User: This nanobody is modelled against PhnN, a phosphonate metabolism protein (1,5-bisphosphokinase) from Candidatus Lokiarchaeota. How does it sit?

Target: MSRLFLIVGNSGSGKDSLIWEVQKNFPKDMKSIKVPKRVITRPPSPETEDFESADESTFLKIKEKGGFALDWHIYNLYYGVRKNIEEWLAEGHPVLINVSRKIIDMARDRYPDLRVIFVKVPYEITAQRIKERGRENEEKMKARLERARKNQDFPSADFTVDNSGDLETAGQILMDYIISEVKQAEKQ

Starting nanobody: QVQLVESGGGLVQAGDSLRLSCAASGRTFRLIELGWFRQAPGKERERVASIKLEGGETDYADSVKGRFTISRDNAKRTLYLQMNTLKPEDTAVYYCAAWDDLYRRYWGQGTQVTVSS

The two are predicted to dock like this:
């Protein structure tokens, strides 16, 4: 059985870019790392190739039948990870999933051997970028800045990677951690 | 790194239509939003339209609502701006923009649109 990794971080931390970097460079002589598509109650869109769209009633039926390994609700959307990740883990595939920090305690109770990765970018850098993006009115921008400031750390993580610099460097650091944990799990 | 290349600009008459294209290539980062900005002589660059890649939500400047349409062709990795009912006030250099999941913004080289009365 391999290891489950949950990756968390604020919007603007580059979590998905890091996941892509790890997938691209993961050693070919190891069991492939699996990054599941999440089920999200967002309407389908030609731009969203990396999630499975469901309406709310369909989502809740899957949940009631025990079809999700993990699920959460944030910003009026439901998110789920299908239970097939357990089959991948049993087959020796590491699994890496982008999740909300809100579910980490529940996830640790369900999967005691999981590892939590926090992707960090210093608040000052993120705040500048939010201001320069300028998509939202001043009230919504202030709320986004406050969330970024409040959530800039996650001390209960098993590993923290700083993503404020070169992506390839941060990706290598993260990949080295994942490989080490996978090999350690294989010896147990 | 992201490379953005605009095309489709030119000289047109007021009331005409024009379609701008932006080809994106060379990605090493997850993109989260694409957009069009414009800059008229002596003015600051301003947002014209944008589209979030997750969910497809669009946003338009008030001055172009109902006349301009932003769209995307995922298969061709191309962003479009359909500009209808052009006015002399729309004369500007139009820039393609992209944002990555670090909220960093990337610019194209720009394409000139000139609308004569």
């Amino acid at each position: 059985m391999s290891r489950l990794f949950l990756i968390v971080g604020n919007s603007g931390s580059g979590k998905d870019s890091l996941i892509w970097e790890v997938q691209k460079n993961f050693p070919k002589d190891m069991k492939s790392i699996k990054v599941p598509k999440r089920v999200i109650t967002r309407p389908p869109s030609p731009e969203t190739e990396d999630f499975e769209s469901a309406d709310e009633s369909t989502f809740l039926k899957i949940k009631e039948k025990g079809g999700f390994a993990l699920d959460w609700h944030i910003y009026n959307l439901y998110y789920g990870v299908r239970k097939n990740i357990e089959e991948w883990l049993a087959e020796g595939h590491p699994v890496l999933i982008n999740v909300s920090r809100k579910i980490i305690d529940m996830a640790r109770d369900r999967y005691p051997d999981l590892r939590v990765i926090f992707v960090k970018v210093p608040y000052e850098i993120t705040a500048q970028r939010i201001k320069e993006r300028g998509r939202e009115n001043e009230e919504k921008m202030k709320a986004r800045l406050e969330r970024a400031r409040k959530n800039q750390d996650f001390p209960s993580a098993d590993f923290t990677v700083d993503n404020s610099g070169d992506l390839e460097t941060a990706g290598q650091i993260l990949m080295d951690y994942i490989i080490s944990e996978v090999k350690q799990a294989e010896k147990q | 790194q992201v490379q953005l290349v605009e095309s489709g600009g030119g000289l047109v008459q007021a009331g005409d239509s024009l379609r701008l294209s932006c080809a994106a290539s060379g990605r090493t980062f997850r993109l989260i939003e694409l957009g069009w900005f414009r800059q008229a002589p002596g003015k600051e660059r301003e947002r014209v339209a944008s589209i979030k890649l997750e969910g497809g939500e669009t946003d338009y400047a008030d001055s172009v609502k109902g006349r301009f349409t932003i769209s995307r062709d995922n298969a061709k990795r191309t962003l479009y701006l359909q500009m209808n009912t052009l006015k002399p006030e729309d004369t500007a250099v139009y820039y393609c923009a992209a944002w990555d999941d670090l909220y960093r913004r990337y610019w194209g080289q720009g394409t000139q649109v000139t609308v004569s009365s």

Reply: All structures and outcomes here are computed predictions, not assay results. Numbering runs sequentially along each chain. The binder's CDR3 lies against the target's Gly12–Ser17 stretch and Arg129. CDR1 reaches target Trp20 and, through Glu33, pairs with target Arg133 and Arg135. CDR2 meets target Arg42 and Arg135. Each mutant is compared with the parent, the best design so far.

User: What about I32E+E57K? Binder Ile32 only grazes target Arg133, and Glu57 grazes Arg135.

Reply: The mutant ranks lower. Glu32 stays marginal, Lys57 finds no lasting partner, and binder Ser50 loses its hydrogen bond to Arg135. Lysine may be unwelcome beside that arginine.

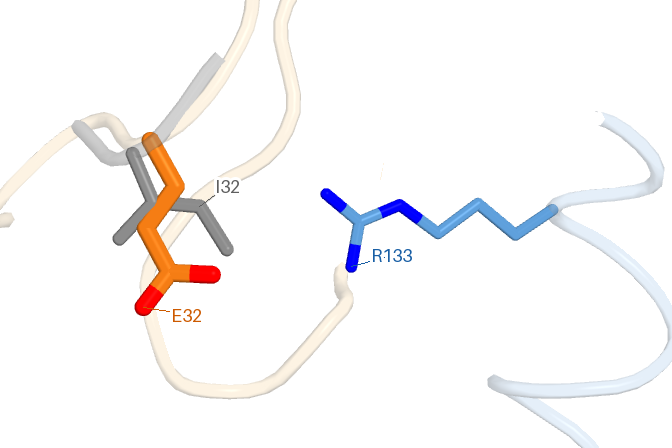
I32E beside target Arg133, with the old side chain gray, the new one orange and target residues blue. Dashes in these pictures mark polar contacts in a single prediction; the text follows the consensus of the predictions, so the two can differ.

User: And E57Y+L102A? In CDR3, Leu102 rests on target Ser13 and Gly14, and its backbone bonds to Arg129.

Reply: The modelled interface improves, making this the parent. Tyr57 packs against target Arg135 and bonds to it through the backbone. Ala102 keeps its backbone bond, and binder Arg104 gains hydrogen bonds to target Asn163. The smaller residue may let CDR3 settle, though either mutation could be responsible.

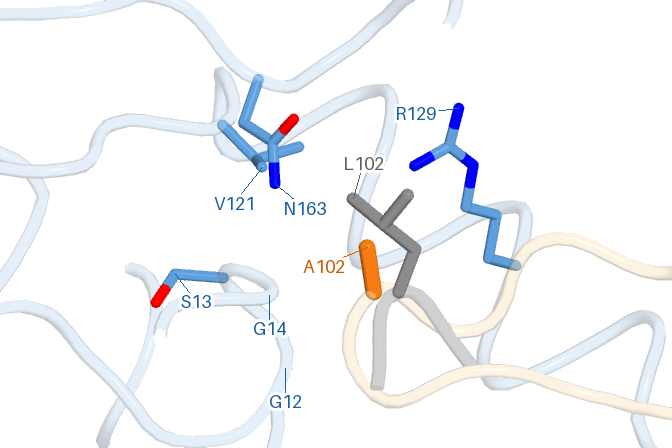
L102A near target Ser13, Gly14 and Arg129.

User: What does R30T+K52E do? Arg30 in CDR1 forms a salt bridge with target Asp16, while Lys52 in CDR2 lies near Arg133 and Arg135.

Reply: Predicted binding is improved, and both are kept. Thr30 hydrogen-bonds to target Ser17, and Glu52 forms salt bridges with target Lys140 and Arg144. Trading repulsion for attraction on this basic surface plausibly helps.

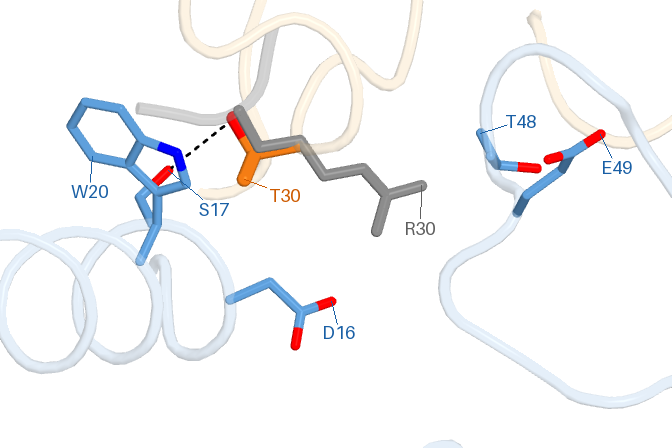
R30T near target Asp16, Ser17 and Trp20.

User: How about R27W+Y103W? Arg27 bonds to target Ser17 and lies on Trp20 and Leu167; Tyr103 nestles among target Gly12, Thr126, Arg129, Ile130 and Arg133.

Reply: The calculation disfavors it. Trp27 retains the packing on Trp20 and Leu167 but not the Ser17 bond. Trp103 leaves Gly12 and Thr126 and meets Arg144, so it may be too bulky for the tyrosine's niche.

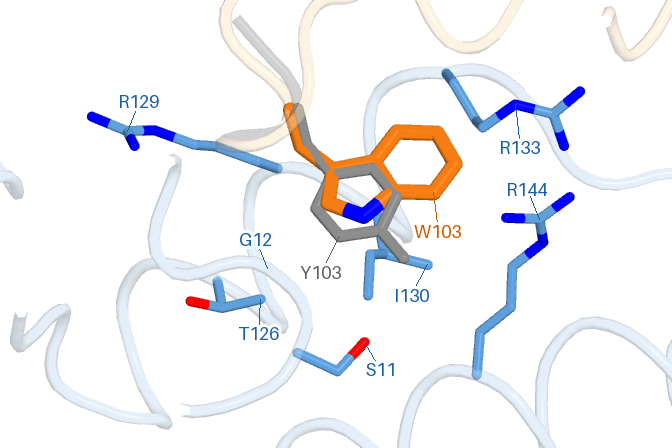
Y103W among target Gly12, Arg129, Ile130 and Arg144.

User: And Y57F+W99L? Tyr57 now leans on target Lys140, and Trp99 in CDR3 on Arg133.

Reply: The modelled interface deteriorates sharply. Phe57 shifts to target Arg135. Leu99 still touches Arg133, but binder Glu33 loses its salt bridge to target Arg144. A broad aromatic face may support the arginine better than leucine does.

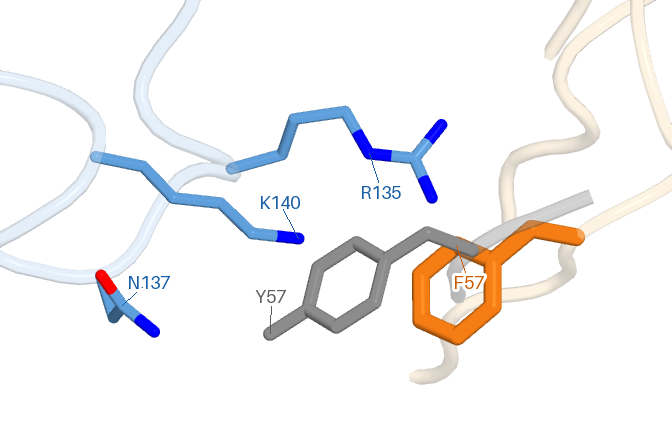
Y57F near target Arg135 and Lys140.

User: What of R27Y+T30R? Both existing residues hydrogen-bond to target Ser17.

Reply: Predicted binding is reduced. Tyr27 keeps that bond but leaves target Leu167. Arg30 gives up its Ser17 bond and reaches target Asp50, a salt bridge that seems not to repay the losses.

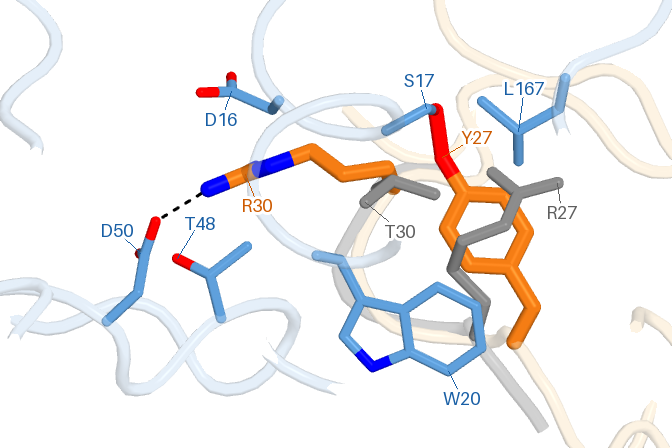
T30R and R27Y near target Ser17, Trp20, Asp50 and Leu167.

User: Consider E54W+D101S. Glu54 pairs with target Arg42, and Asp101 bonds to the target backbone from Gly14 to Ser17.

Reply: It ranks far lower. Trp54 packs on Arg42, Thr48 and Phe51 without the salt bridge, and Ser101 hardly reaches the Gly14 stretch. Such glycine-rich loops often cradle phosphate with their backbone NH groups, so a carboxylate probably fills a role that serine cannot.

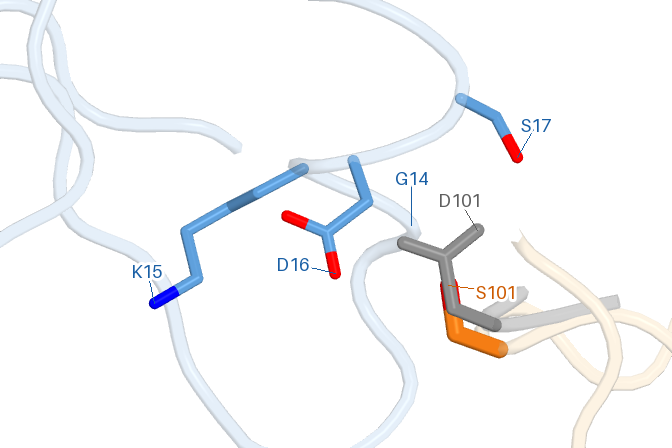
D101S beside target Gly14, Lys15, Asp16 and Ser17.

User: What happens with F29E+E33D? In CDR1, Phe29 touches target Trp20 and Asp50, and Glu33 pairs with Arg133 and Arg144.

Reply: The calculation favors it, so it becomes the parent. Glu29 still touches Trp20, and Asp33 keeps its salt bridges. Binder Thr30 now meets Trp20, and Tyr103 bonds to Arg144. The shorter acid may allow a closer fit, but its share is not isolated.

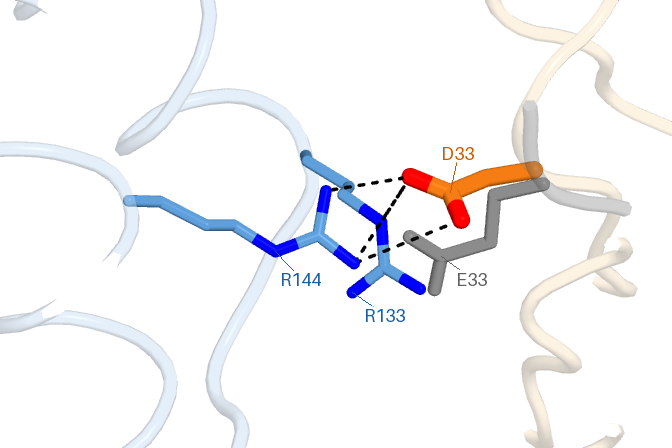
E33D with target Arg133 and Arg144.

User: And D33W+Y103S? Asp33 holds target Arg133 and Arg144, while Tyr103 packs on Gly12, Arg129 and Ile130 and bonds to Arg144.

Reply: This is predicted to diminish binding greatly. Trp33 lies on target Arg133 and Glu136 with no charge pairing. Ser103 bonds to Arg133 but sheds most of the ring's packing, and binder Glu52 also releases Arg144. The lost grip on that arginine is a likely cost.

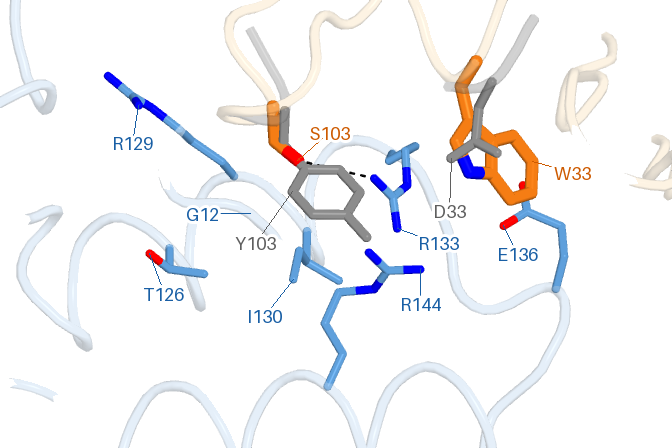
Y103S and D33W near target Arg129, Ile130, Arg133 and Arg144.

User: What about T30L+D33Q? Thr30 touches target Asp16, Ser17 and Trp20 and bonds to Ser17; Asp33 pairs with the arginines.

Reply: Predicted binding is much reduced. Leu30 keeps the packing but has no hydroxyl for Ser17. Gln33 offers target Arg133 only a neutral hydrogen bond, suggesting that polarity cannot substitute for charge.

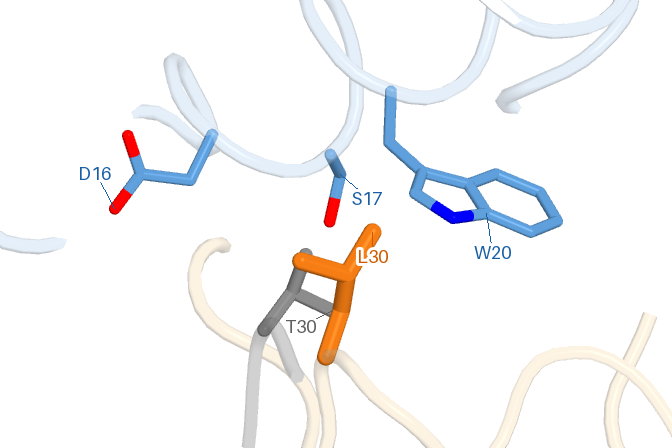
T30L against target Asp16, Ser17 and Trp20.

User: And D33K+Y103F, altering the residues that bond to target Arg144 from CDR1 and CDR3?

Reply: That mutant ranks lower. Lys33 bonds to the backbone of target Arg133 but brings like charges together. Phe103 preserves much of the packing without the Arg144 bond. Either loss could contribute.

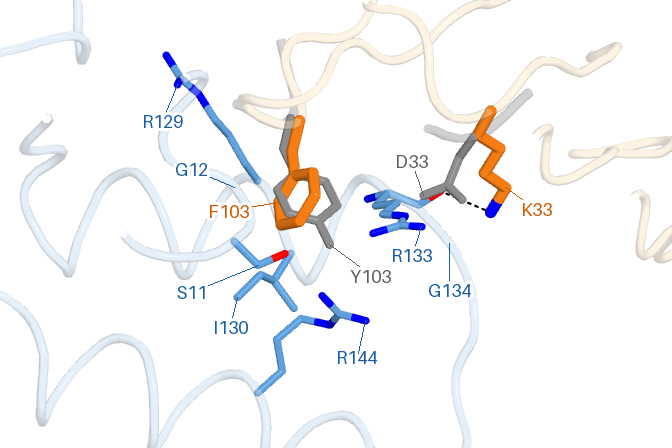
Y103F and D33K near target Ile130, Arg133 and Arg144.

User: How does R27N+D100E fare? Arg27 spans target Ser17, Trp20 and Leu167, whereas Asp100 in CDR3 just brushes Ser17.

Reply: It is strongly disfavored by the calculation, which finds no reliable binding arrangement. Asparagine may lack the reach of arginine, but there are no dependable contacts to check.

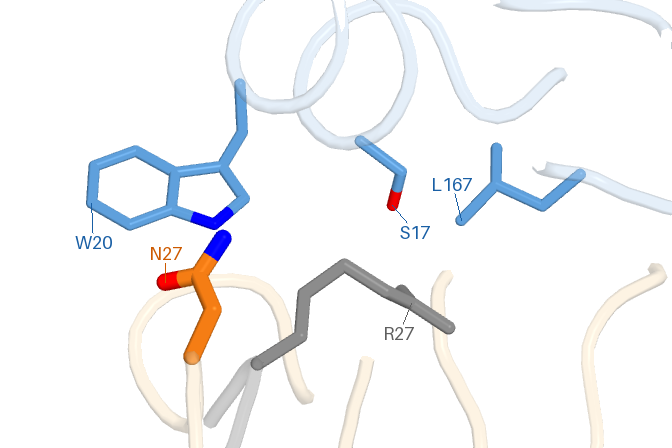
R27N with target Ser17, Trp20 and Leu167.

User: What about Y57K+A102F? Tyr57 rests on target Lys140, and the Ala102 backbone bonds to Arg129.

Reply: The design ranks far lower and cannot be placed with confidence. Lysine could repel Lys140, and phenylalanine could crowd the glycine-rich loop.

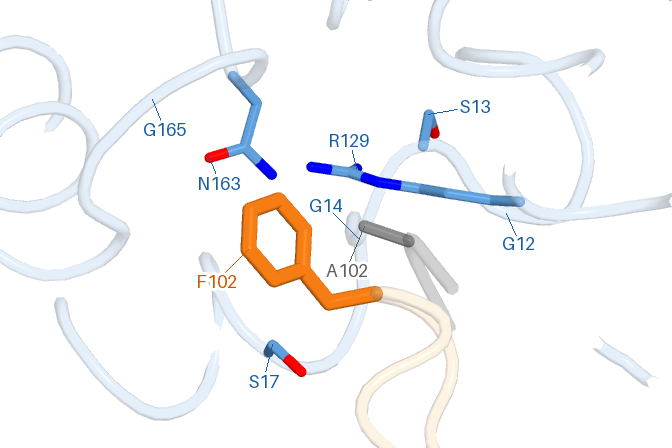
A102F near target Ser13, Gly14 and Arg129.

User: And D100H+A102S? These flank binder Asp101, with Asp100 lightly touching target Ser17 and Ala102 bonded to Arg129.

Reply: Predicted binding is greatly reduced, with no trustworthy placement. Asp100 might shape CDR3 despite its slight contact, since both mutants replacing it fail to dock convincingly, though each carries another mutation.

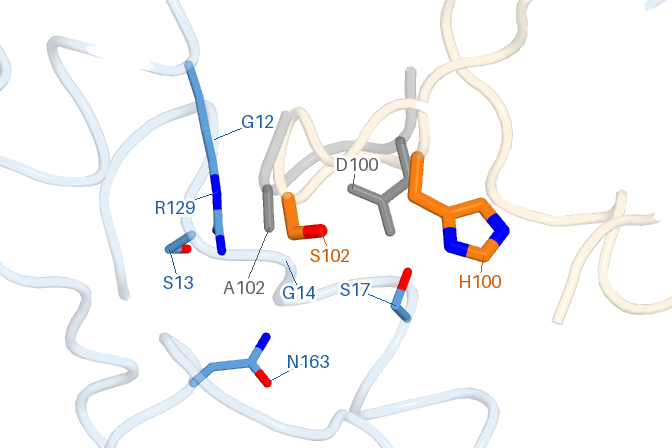
A102S and D100H near target Gly14, Ser17 and Arg129.

User: What does T30Y+D33W give? Thr30 bonds to target Ser17, and Asp33 pairs with Arg133 and Arg144.

Reply: The modelled interface deteriorates markedly. Tyr30 spreads over target Ser17, Trp20 and Leu167, and Trp33 lies against Arg133. The Ser17 bond and the salt bridges are gone, and added bulk apparently cannot replace them.

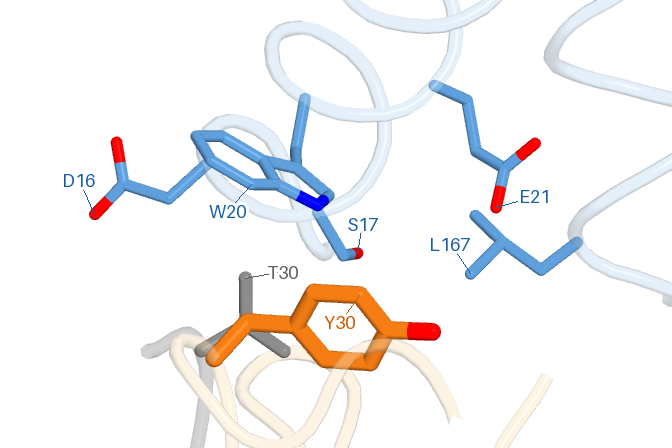
T30Y near target Ser17, Trp20 and Leu167.

User: How about R27D+G55L? Arg27 contacts target Ser17, Trp20 and Leu167; Gly55 in CDR2 has no consistent partner.

Reply: The calculation heavily disfavors it. Asp27 bonds to target Trp20 and Lys24 but sits near the like-charged Glu21. Leu55 finds no partner, while binder Asp33 and Glu52 lose salt bridges to Arg144 and Lys140 respectively. Removing glycine may distort CDR2.

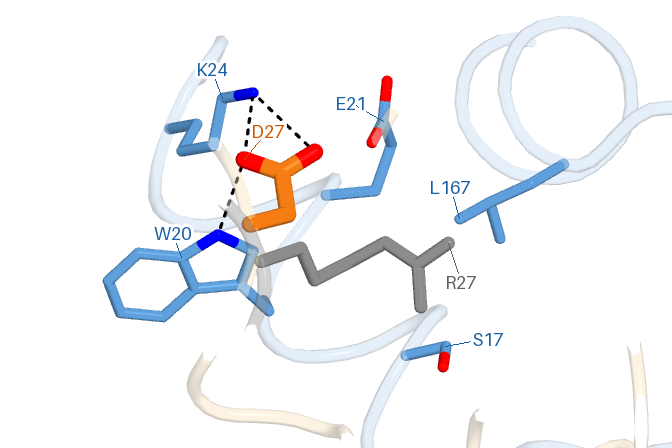
R27D near target Trp20, Glu21 and Lys24.

User: And Y57D+R105K? Tyr57 packs on target Lys140, and Arg105 in CDR3 bonds to the backbone of Glu132.

Reply: Predicted binding is essentially unchanged, and the parent stays. Asp57 gains a salt bridge to Lys140, while Lys105 only skims Glu132. These effects may cancel, or both may be small.

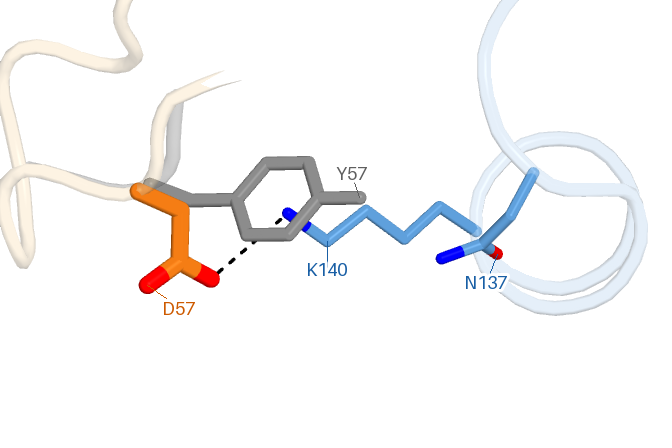
Y57D near target Asn137 and Lys140.

User: What about D33E+R104Y? Asp33 pairs with target Arg133 and Arg144; Arg104 bonds to target Asn163 and Gly165 and touches Leu167.

Reply: It ranks far lower, and no credible complex emerges. Earlier parents accommodate Glu33, so losing the hydrogen bonds of Arg104 is the likelier cause.

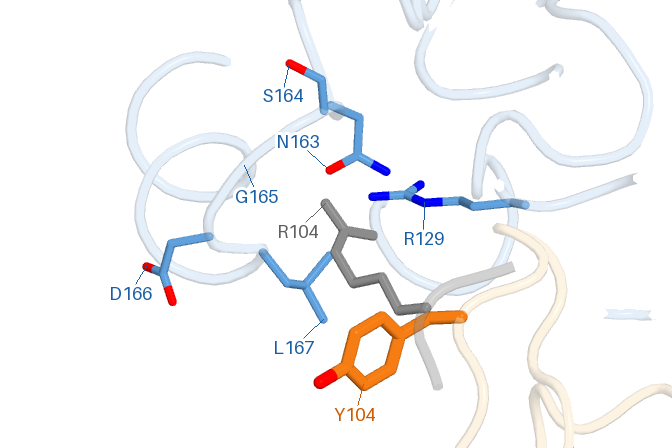
R104Y near target Asn163, Gly165 and Leu167.

User: Which design is best overall?

Reply: The one carrying F29E+R30T+E33D+K52E+E57Y+L102A. It ranks far above the start, with moderate confidence in its predicted interface.

Sequence: QVQLVESGGGLVQAGDSLRLSCAASGRTETLIDLGWFRQAPGKERERVASIELEGGYTDYADSVKGRFTISRDNAKRTLYLQMNTLKPEDTAVYYCAAWDDAYRRYWGQGTQVTVSS

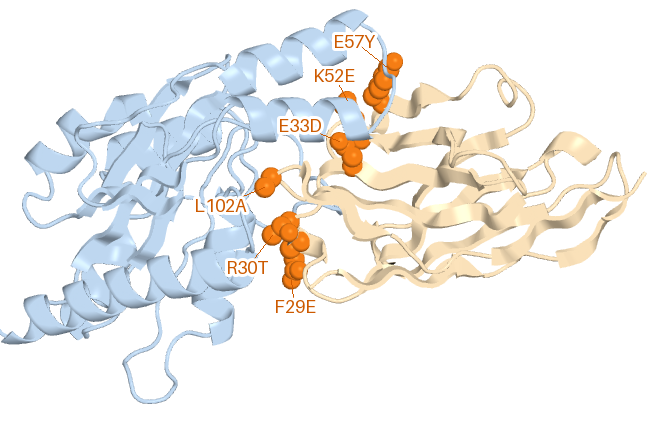
The final complex, with the target pale blue, the binder pale orange and side chains that differ from the start as orange spheres.

User: What does this target want from a binder?

Reply: The predictions favor acids facing its basic surface: binder Asp33 for target Arg133 and Arg144, and Glu52 for Lys140 and Arg144. In CDR3 they favor Asp101 against the Gly14–Ser17 backbone, a small Ala102, Tyr103 packed by Ile130 and bonded to Arg144, Trp99 on Arg133, and Arg104 reaching Asn163. In CDR1, a long Arg27 and a compact Thr30 each bond to target Ser17 and touch Trp20.

They argue against neutral or positive residues at binder position 33, lysine at 57, bulk at 30 or 102, and replacing Asp100 or Gly55. Because the mutations come in pairs, each single-position preference remains an inference.